The target is a DUF503 domain-containing protein from Zooshikella.

Target sequence: MHIRLIIFSLQLPGCRSLKEKRQRMAGFKDKFGRLSNVAVTESDYHNSHDLAEWNAVIISKDKQTIERITSQIESGLTSMDVVITEVKSEWI

Starting binder sequence: MVEELKKLLEKLAKVKKKYGQDVDLKDVDEEFIGKDPAKAPNALLKIIALMLLQFLMKHKGKKAEEMKAELKEILEDIFDLAEAMEKEAKKKNQ

Structure prediction before any mutation:
């Protein structure tokens, strides 16, 4: 059994309001928060329109599945025009 | 299988109380264990992921390690039960 905690530091280029930020990030939350083995939440920059910090917990019986989901999250953020400025991770 | 799910939910409720977690377990018992037991293991897994996310963002040290250990034990049981339920579901579809 493996558990990974990941902290994503993000920039949202061209985002001009908190409403727009929530709409752009809602697609991310809906896509990855739907997975039964993944929990995601916004952890900082709640009052910033162009910065965000999101935390994720991923649980699986094997590390390869967790690495694949991590890569899918990173690709998904890039496809939403969200820039990943830092990734911190810890195996729990 | 339903009785085993209720035992796991009880274990999670004890962890929730012990560590002051703000996660609602009532819907898992009423909606999934009572109505659709085949989906309950995934709901319990999601609850554990949320508990870990909420607690480990704010806490370090001995309490964090204790909570992780208790939840890891429950996770092992959830995965074992999910495999057993999937095996039973395949028999019904044959």
């Amino acid at each position: 059994m493996h558990i990974r905690l990941i902290i994503f530091s993000l920039q949202l280029p061209g985002c001009r309001s908190l409403k727009e930020k929530r709409q752009r990030m809602a697609g991310f939350k809906d896509k990855f928060g739907r997975l039964s083995n993944v929990a995601v939440t916004e952890s900082d920059y709640h009052n910033s329109h162009d910065l965000a910090e999101w935390n994720a917990v991923i649980i699986s019986k094997d590390k390869q599945t967790i690495e694949r989901i991590t890569s899918q999250i990173e690709s998904g953020l890039t496809s939403m025009d969200v820039v990943i400025t830092e990734v911190k991770s810890e195996w729990i | 299988m339903v009785e085993e799910l209720k035992k796991l939910l009880e274990k999670l409720a004890k962890v929730k109380k012990k560590y002051g977690q703000d996660v609602d377990l009532k819907d898992v018992d009423e909606e999934f264990i009572g109505k659709d037991p085949a989906k309950a293991p995934n709901a319990l897994l999601k609850i554990i992921a949320l508990m870990l996310l909420q607690f480990l963002m704010k806490h370090k040290g001995k309490k964090a390690e204790e909570m992780k250990a208790e939840l890891k034990e429950i996770l092992e049981d959830i995965f074992d039960l999910a495999e057993a339920m999937e095996k039973e579901a395949k028999k019904k579809n044959q």

All structures and binding effects described here are computed predictions, and none has been measured.

The first step swaps the binder's glutamate 76 to leucine, in helix 4, where the glutamate only grazes target Met1. The variant is predicted to bind far worse, and the starting design remains the parent sequence. No reliable pose emerges. This lightly buried position may prefer a charged side chain, but its one faint contact does not explain the drop.

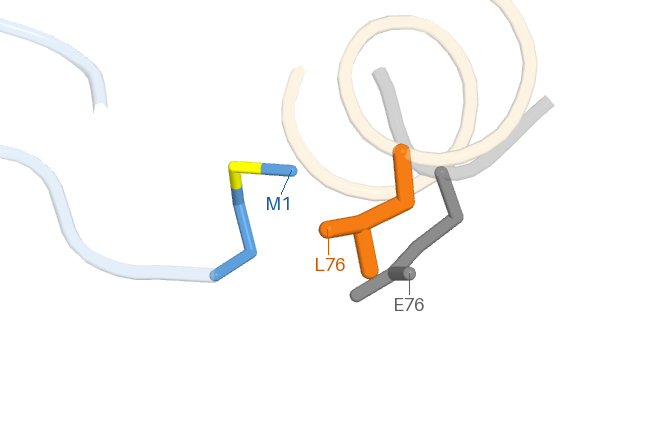
Glutamate 76 to leucine, overlaid on the parent's pose near target Met1, with the old side chain gray, the new one orange and target residues blue. Dashes in these pictures mark polar contacts in a single prediction; the description keeps to bonds found in a majority of the models.

Next come leucine 50 to valine in helix 3 and phenylalanine 79 to isoleucine. Leu50 rests on target Ala39, and Phe79 on target Met1 and Lys61. Predicted binding is worse, so both swaps are dropped. Ile79 keeps those partners, but Val50 scarcely reaches the alanine and binder Leu52 loses target Val57. Looser packing may outweigh a new salt bridge from binder Asp80 to target Lys61.

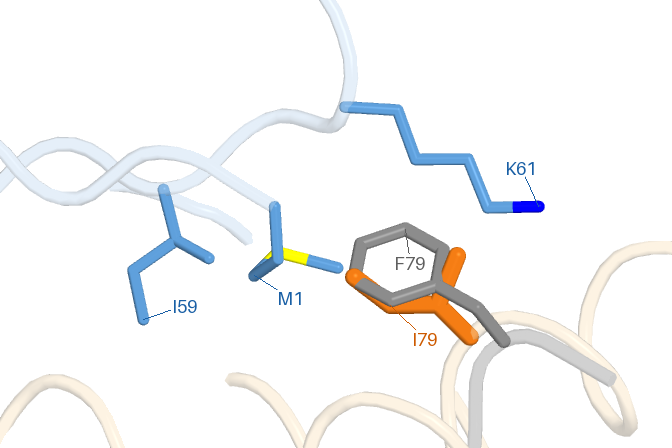
Phenylalanine 79 to isoleucine, with target Met1, Ile59 and Lys61.

Step three changes leucine 52 to methionine, where helix 3 lies against Ile3 and Val57 on the target's strands. This design is predicted to bind better and becomes the parent sequence. Met52 touches the same residues, so the likely gain is in fit: a flexible, unbranched side chain can adapt to this hydrophobic patch.

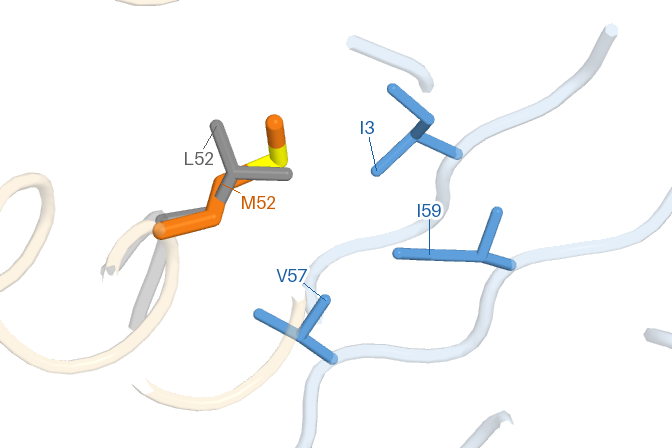
Leucine 52 to methionine, with target Ile3, Val57 and Ile59.

The fourth step combines asparagine 42 to glutamine, leucine 75 to phenylalanine, glutamate 76 to leucine and phenylalanine 79 to tryptophan. Asn42 touches target Ser36, while the other three meet target Met1, with Leu75 also covering Ile3 and Ile59, and Phe79 reaching Ile59, Ser60 and Lys61. The set is predicted to bind much worse and is discarded. Phe75 loses target Ile3, and Trp79 retains only target Lys61. The larger rings may fit poorly, although Leu76 was already costly alone.

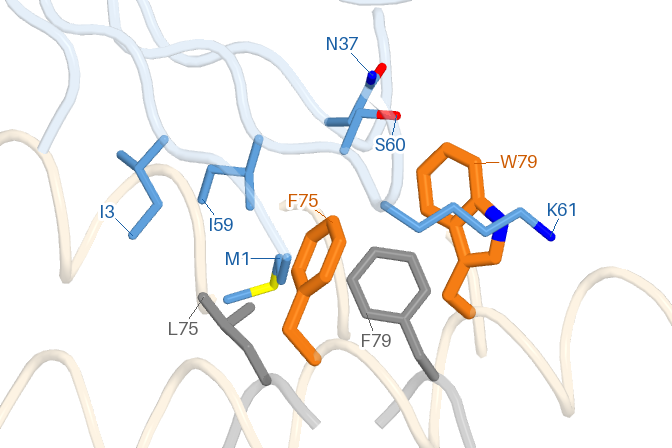
Leucine 75 to phenylalanine and phenylalanine 79 to tryptophan, with target Met1, Ile3, Ile59 and Lys61.

Step five makes asparagine 42 to threonine, methionine 52 to lysine, leucine 53 to isoleucine and aspartate 80 to glutamate. Asn42 meets target Ser36, Met52 covers target Ile3 and Val57, Leu53 spans target Ala39 to Thr41 and Asn55 to Val57, and Asp80 has no steady partner. The parent sequence stays, as the variant is predicted to bind far worse. There is no trustworthy pose. Burying lysine's charge on a hydrophobic patch is a plausible cause, though it is not tested separately.

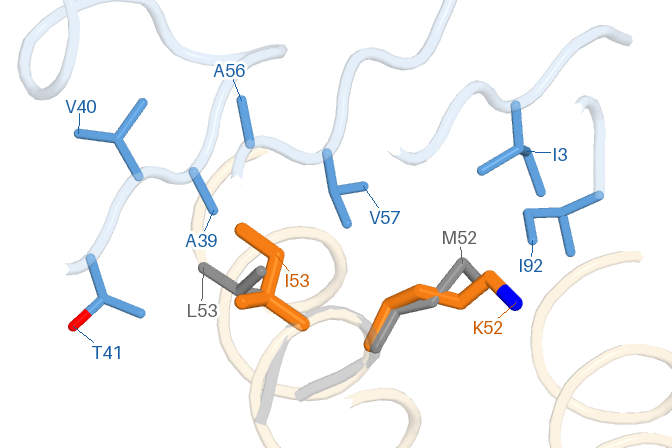
Leucine 53 to isoleucine and methionine 52 to lysine, overlaid on the parent's pose near target Ile3, Ala39, Thr41 and Val57.

In step six, alanine 49 to leucine enlarges a helix 3 residue that brushes target Val38, Ala39, Val57 and Ile59. It is predicted to bind worse and is not kept. Leu49 packs against target Asn37, Val38, Val57 and Ile59, but binder Leu45 and Lys46 lose contacts with the target's Ser36 loop. The added bulk seems to unseat its neighbors.

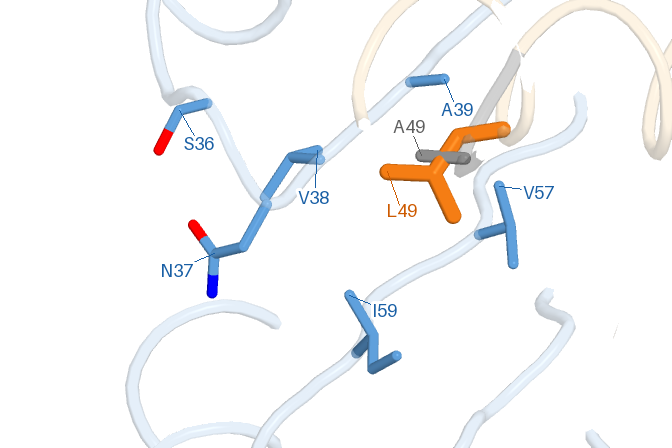
Alanine 49 to leucine, with target Ser36, Asn37, Val38, Val57 and Ile59.

Step seven brings lysine 46 to aspartate, alanine 49 to tyrosine, methionine 52 to tryptophan and lysine 72 to glutamate. Lys46 hydrogen-bonds to the backbone of target Gly33, Leu35, Ser36 and Val38, and Lys72 to that of target Ile92. Ala49 and Met52 face the target's strands around Val57. Binding is predicted to be far worse, and all four are rejected. No dependable pose is found. Carboxylates cannot replace lysines as donors to backbone carbonyls, and the rings probably crowd the interface, so several causes are possible.

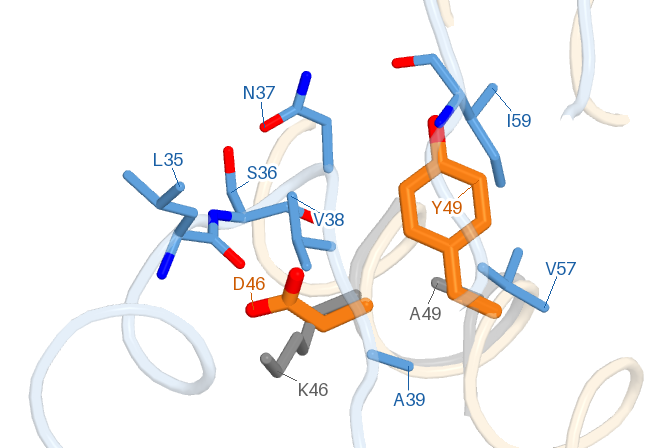
Alanine 49 to tyrosine and lysine 46 to aspartate, overlaid on the parent's pose near target Leu35 to Ala39 and Val57.

The eighth step stays within helix 3: isoleucine 48 to valine, leucine 50 to glutamate, leucine 53 to valine and methionine 57 to proline. Ile48 grazes target Ile59, Leu50 meets target Ala39, Leu53 spans the strands around target Thr41 and Val57, and Met57 touches target Thr41 and Ser43. The combination is predicted to bind better, making it the new parent sequence. Val48 and Glu50 keep the old contacts, Val53 keeps all but target Val40, and Pro57 meets target Leu5. Smaller side chains may let the helix settle more comfortably, but no single swap can take the credit.

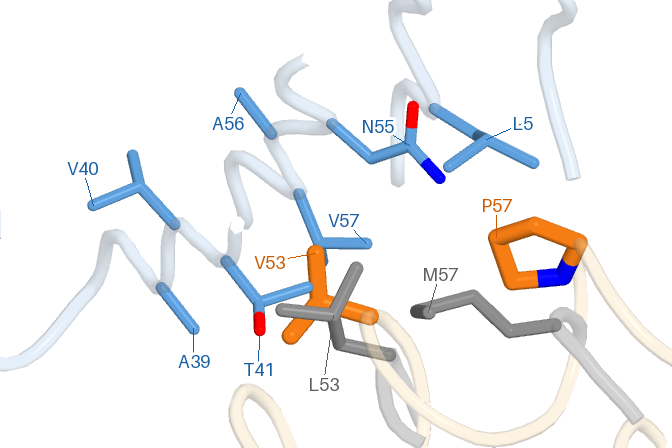
Leucine 53 to valine and methionine 57 to proline, with target Leu5, Ala39, Thr41, Asn55 and Val57.

Step nine tries valine 48 to alanine and proline 57 to glycine, trimming residues that skim target Ile59 and rest on target Leu5, respectively. Predicted binding is essentially unchanged, and the parent sequence is retained. Ala48 has no steady contact and Gly57 only brushes target Asn55, while binder Val53 gains target Val40. Neither trimmed side chain appears essential.

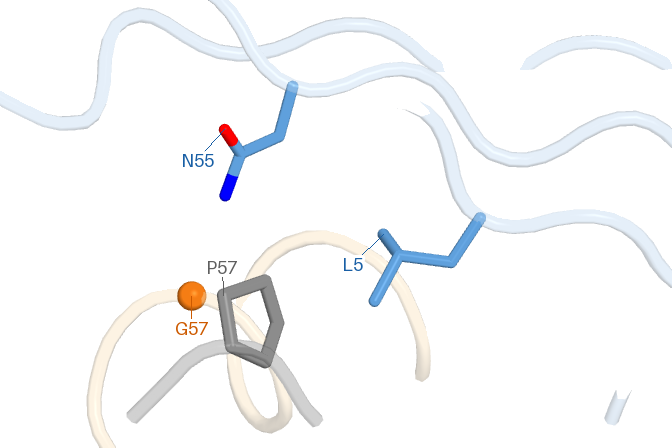
Proline 57 to glycine, with target Leu5 and Asn55.

Step ten introduces aspartate 27 to asparagine, valine 53 to phenylalanine, glutamine 54 to phenylalanine and glutamate 76 to threonine. Asp27, in helix 2, has no steady partner here. Val53 sits centrally on the target's strands, Gln54 touches target Thr41, and Glu76 grazes target Met1. This variant is predicted to bind far worse and is set aside. The pose shifts, with Phe53 reaching target Leu5 and Ile7 and Phe54 meeting target Ser43. The rings may be too large for the original arrangement.

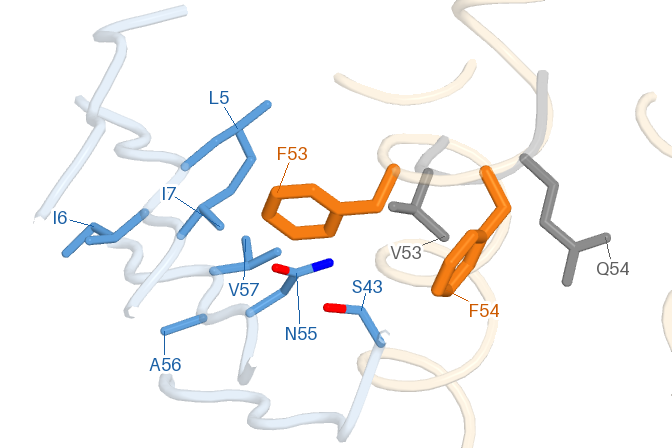
Valine 53 to phenylalanine and glutamine 54 to phenylalanine, with the old binder overlaid on the new pose near target Leu5, Ile7, Ser43 and Val57.

In step eleven, the swaps are glutamate 50 to aspartate, lysine 72 to glutamine, glutamate 76 to threonine and phenylalanine 79 to valine. Glu50 touches target Ala39, Lys72 holds target Ile3 and Ile92, Glu76 skims target Met1, and Phe79 covers target Met1 and Lys61. The result is predicted to bind worse and is not carried forward. Contacts thin at every swapped position: Gln72 loses the hydrogen bond to target Ile92, and Val79 loses target Lys61. The shorter side chains probably lack the reach.

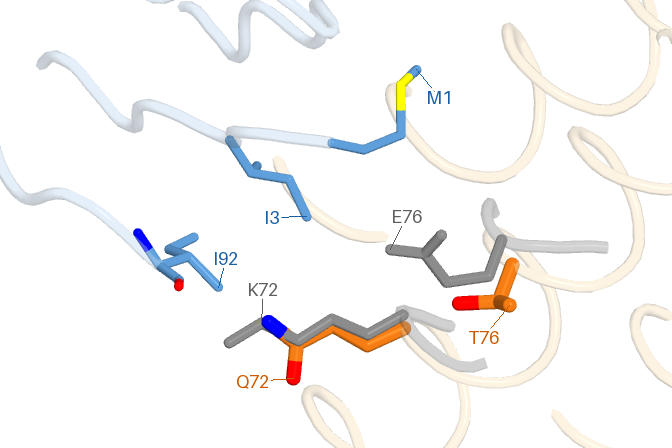
Lysine 72 to glutamine and glutamate 76 to threonine, with target Met1, Ile3 and Ile92.

Step twelve changes glutamate 31 to alanine and isoleucine 33 to lysine, two helix 2 residues without steady target contacts. The pair is predicted to bind better and joins the parent sequence. Neither new residue engages the target, although binder Glu76 now packs against target Met1. The contacts offer little explanation, and the effect may work through the binder's own fold or charge.

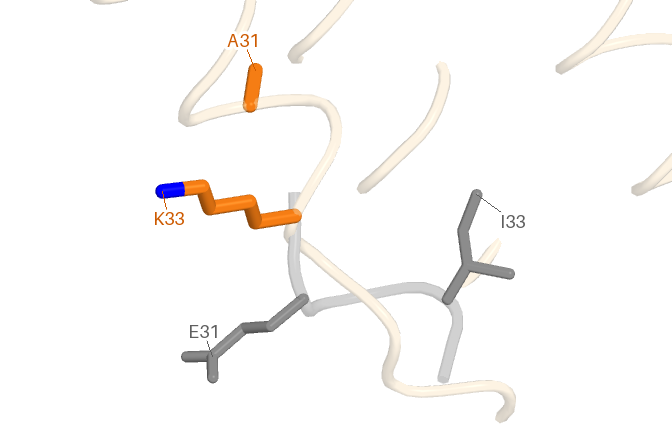
Glutamate 31 to alanine and isoleucine 33 to lysine, with the old binder overlaid on the new pose and no target residue close enough to draw.

Step thirteen makes leucine 45 to tyrosine, glutamine 54 to arginine, leucine 75 to histidine and glutamate 83 to glutamine. Leu45 lies on target Ser36, Asn37 and Ile59, and Leu75 on target Met1, Ile3 and Ile59. Gln54 hydrogen-bonds to target Thr41, and Glu83 grazes target Lys61. Much worse predicted binding rules the set out. Tyr45 leaves the Ser36 loop, His75 loses target Ile59, and Arg54 approaches target Lys29. Disrupted packing and repulsion between positive charges may both contribute.

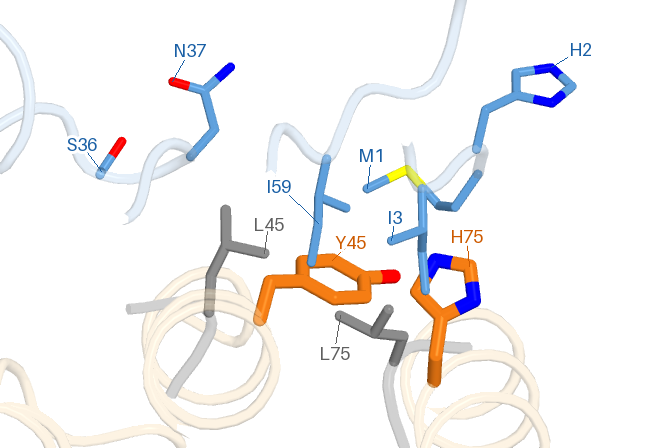
Leucine 75 to histidine and leucine 45 to tyrosine, with target Met1, Ile3, Ser36, Asn37 and Ile59.

Step fourteen pairs proline 57 to lysine with glutamate 76 to asparagine. Pro57 now only brushes target Asn55, and Glu76 rests on target Met1. The design is predicted to bind far worse, leaving the parent sequence in place. Lys57 forms salt bridges with target Asp44 and Glu53, but the pose shifts, and binder Asp27 loses a salt bridge to target Lys29. The new charge pairs apparently fail to offset the displacement or the loss of Glu76.

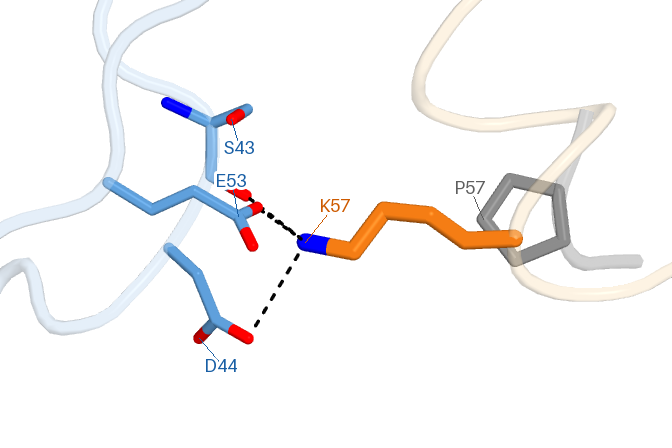
Proline 57 to lysine, with the old binder overlaid on the new pose near target Ser43, Asp44 and Glu53.

For step fifteen, the swaps are lysine 46 to threonine and leucine 75 to phenylalanine. Lys46 bonds to the target backbone around Ser36, and Leu75 covers target Met1, Ile3 and Ile59. Together they are predicted to bind far worse, and neither is kept. Phe75 preserves its partners, whereas Thr46 bonds only to target Ser36, losing Gly33, Leu35 and Val38. That lost network is the likelier cause.

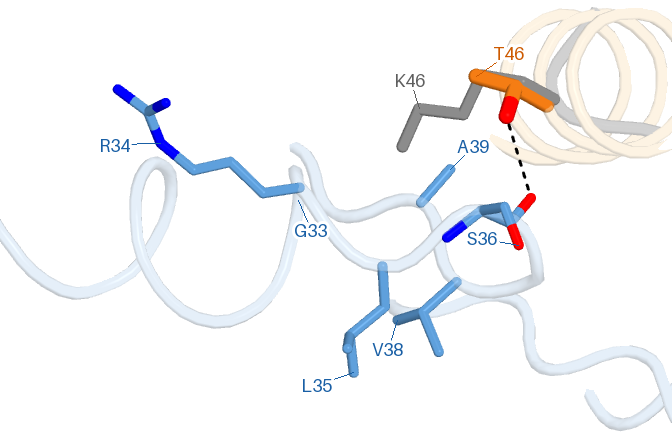
Lysine 46 to threonine, with target Gly33, Leu35, Ser36 and Val38.

Step sixteen revisits alanine 49 to leucine, with the alanine lightly touching target Ser36 to Ala39, Val57 and Ile59. It is again predicted to bind worse and is dropped. The pose shifts, placing Leu49 on the patch that binder Val53 had occupied, and binder Lys46 loses its bond to target Gly33. Both attempts suggest that the original arrangement leaves little room here.

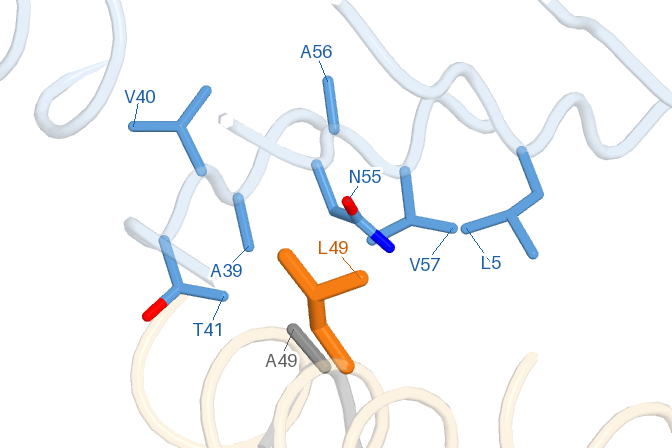
Alanine 49 to leucine, with the old binder overlaid on the new pose near target Ala39 to Thr41 and Asn55 to Val57.

The best design overall carries the swaps from steps three, eight and twelve. It is predicted to bind far better than the starting design, with a confidently modelled interface.

Final binder sequence: MVEELKKLLEKLAKVKKKYGQDVDLKDVDEAFKGKDPAKAPNALLKIVAEMMVQFLPKHKGKKAEEMKAELKEILEDIFDLAEAMEKEAKKKNQ

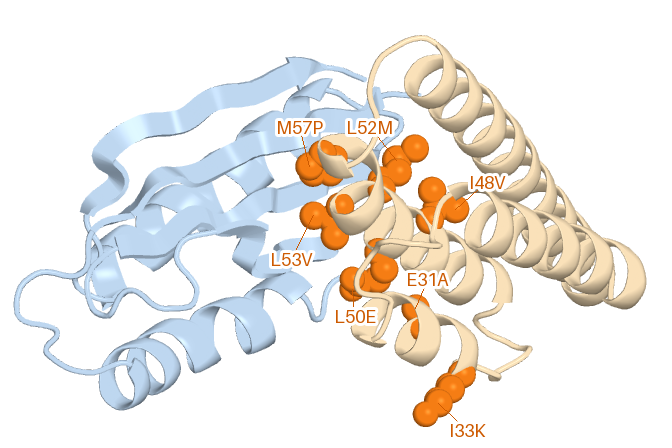
The final complex, with the target pale blue, the binder pale orange and side chains that differ from the start as orange spheres.

Against this target, the predictions favor a binder that lays modest hydrophobic side chains across the strands bearing target Ile3, Val57 and Ile59. On the binder, that means methionine at 52, a compact residue such as valine at 53, leucines at 45 and 75, and a small alanine at 49. Around this core, they favor Lys46 reaching the target backbone near Ser36, Lys72 bonding to target Ile92, and Glu76 and Phe79 beside target Met1. Binder Asp27, Gln54 and Lys68 add polar links to target Lys29, Thr41 and Glu90, respectively.

The predictions argue against extra bulk at binder position 49 and against leucine in place of Glu76. Less certainly, because those swaps came in groups, they also disfavor aromatic rings at 45, 52, 53 or 75, a buried charge at 52, and replacing Lys46 or Lys72. New contacts are a poor guide when they come at the expense of the existing fit.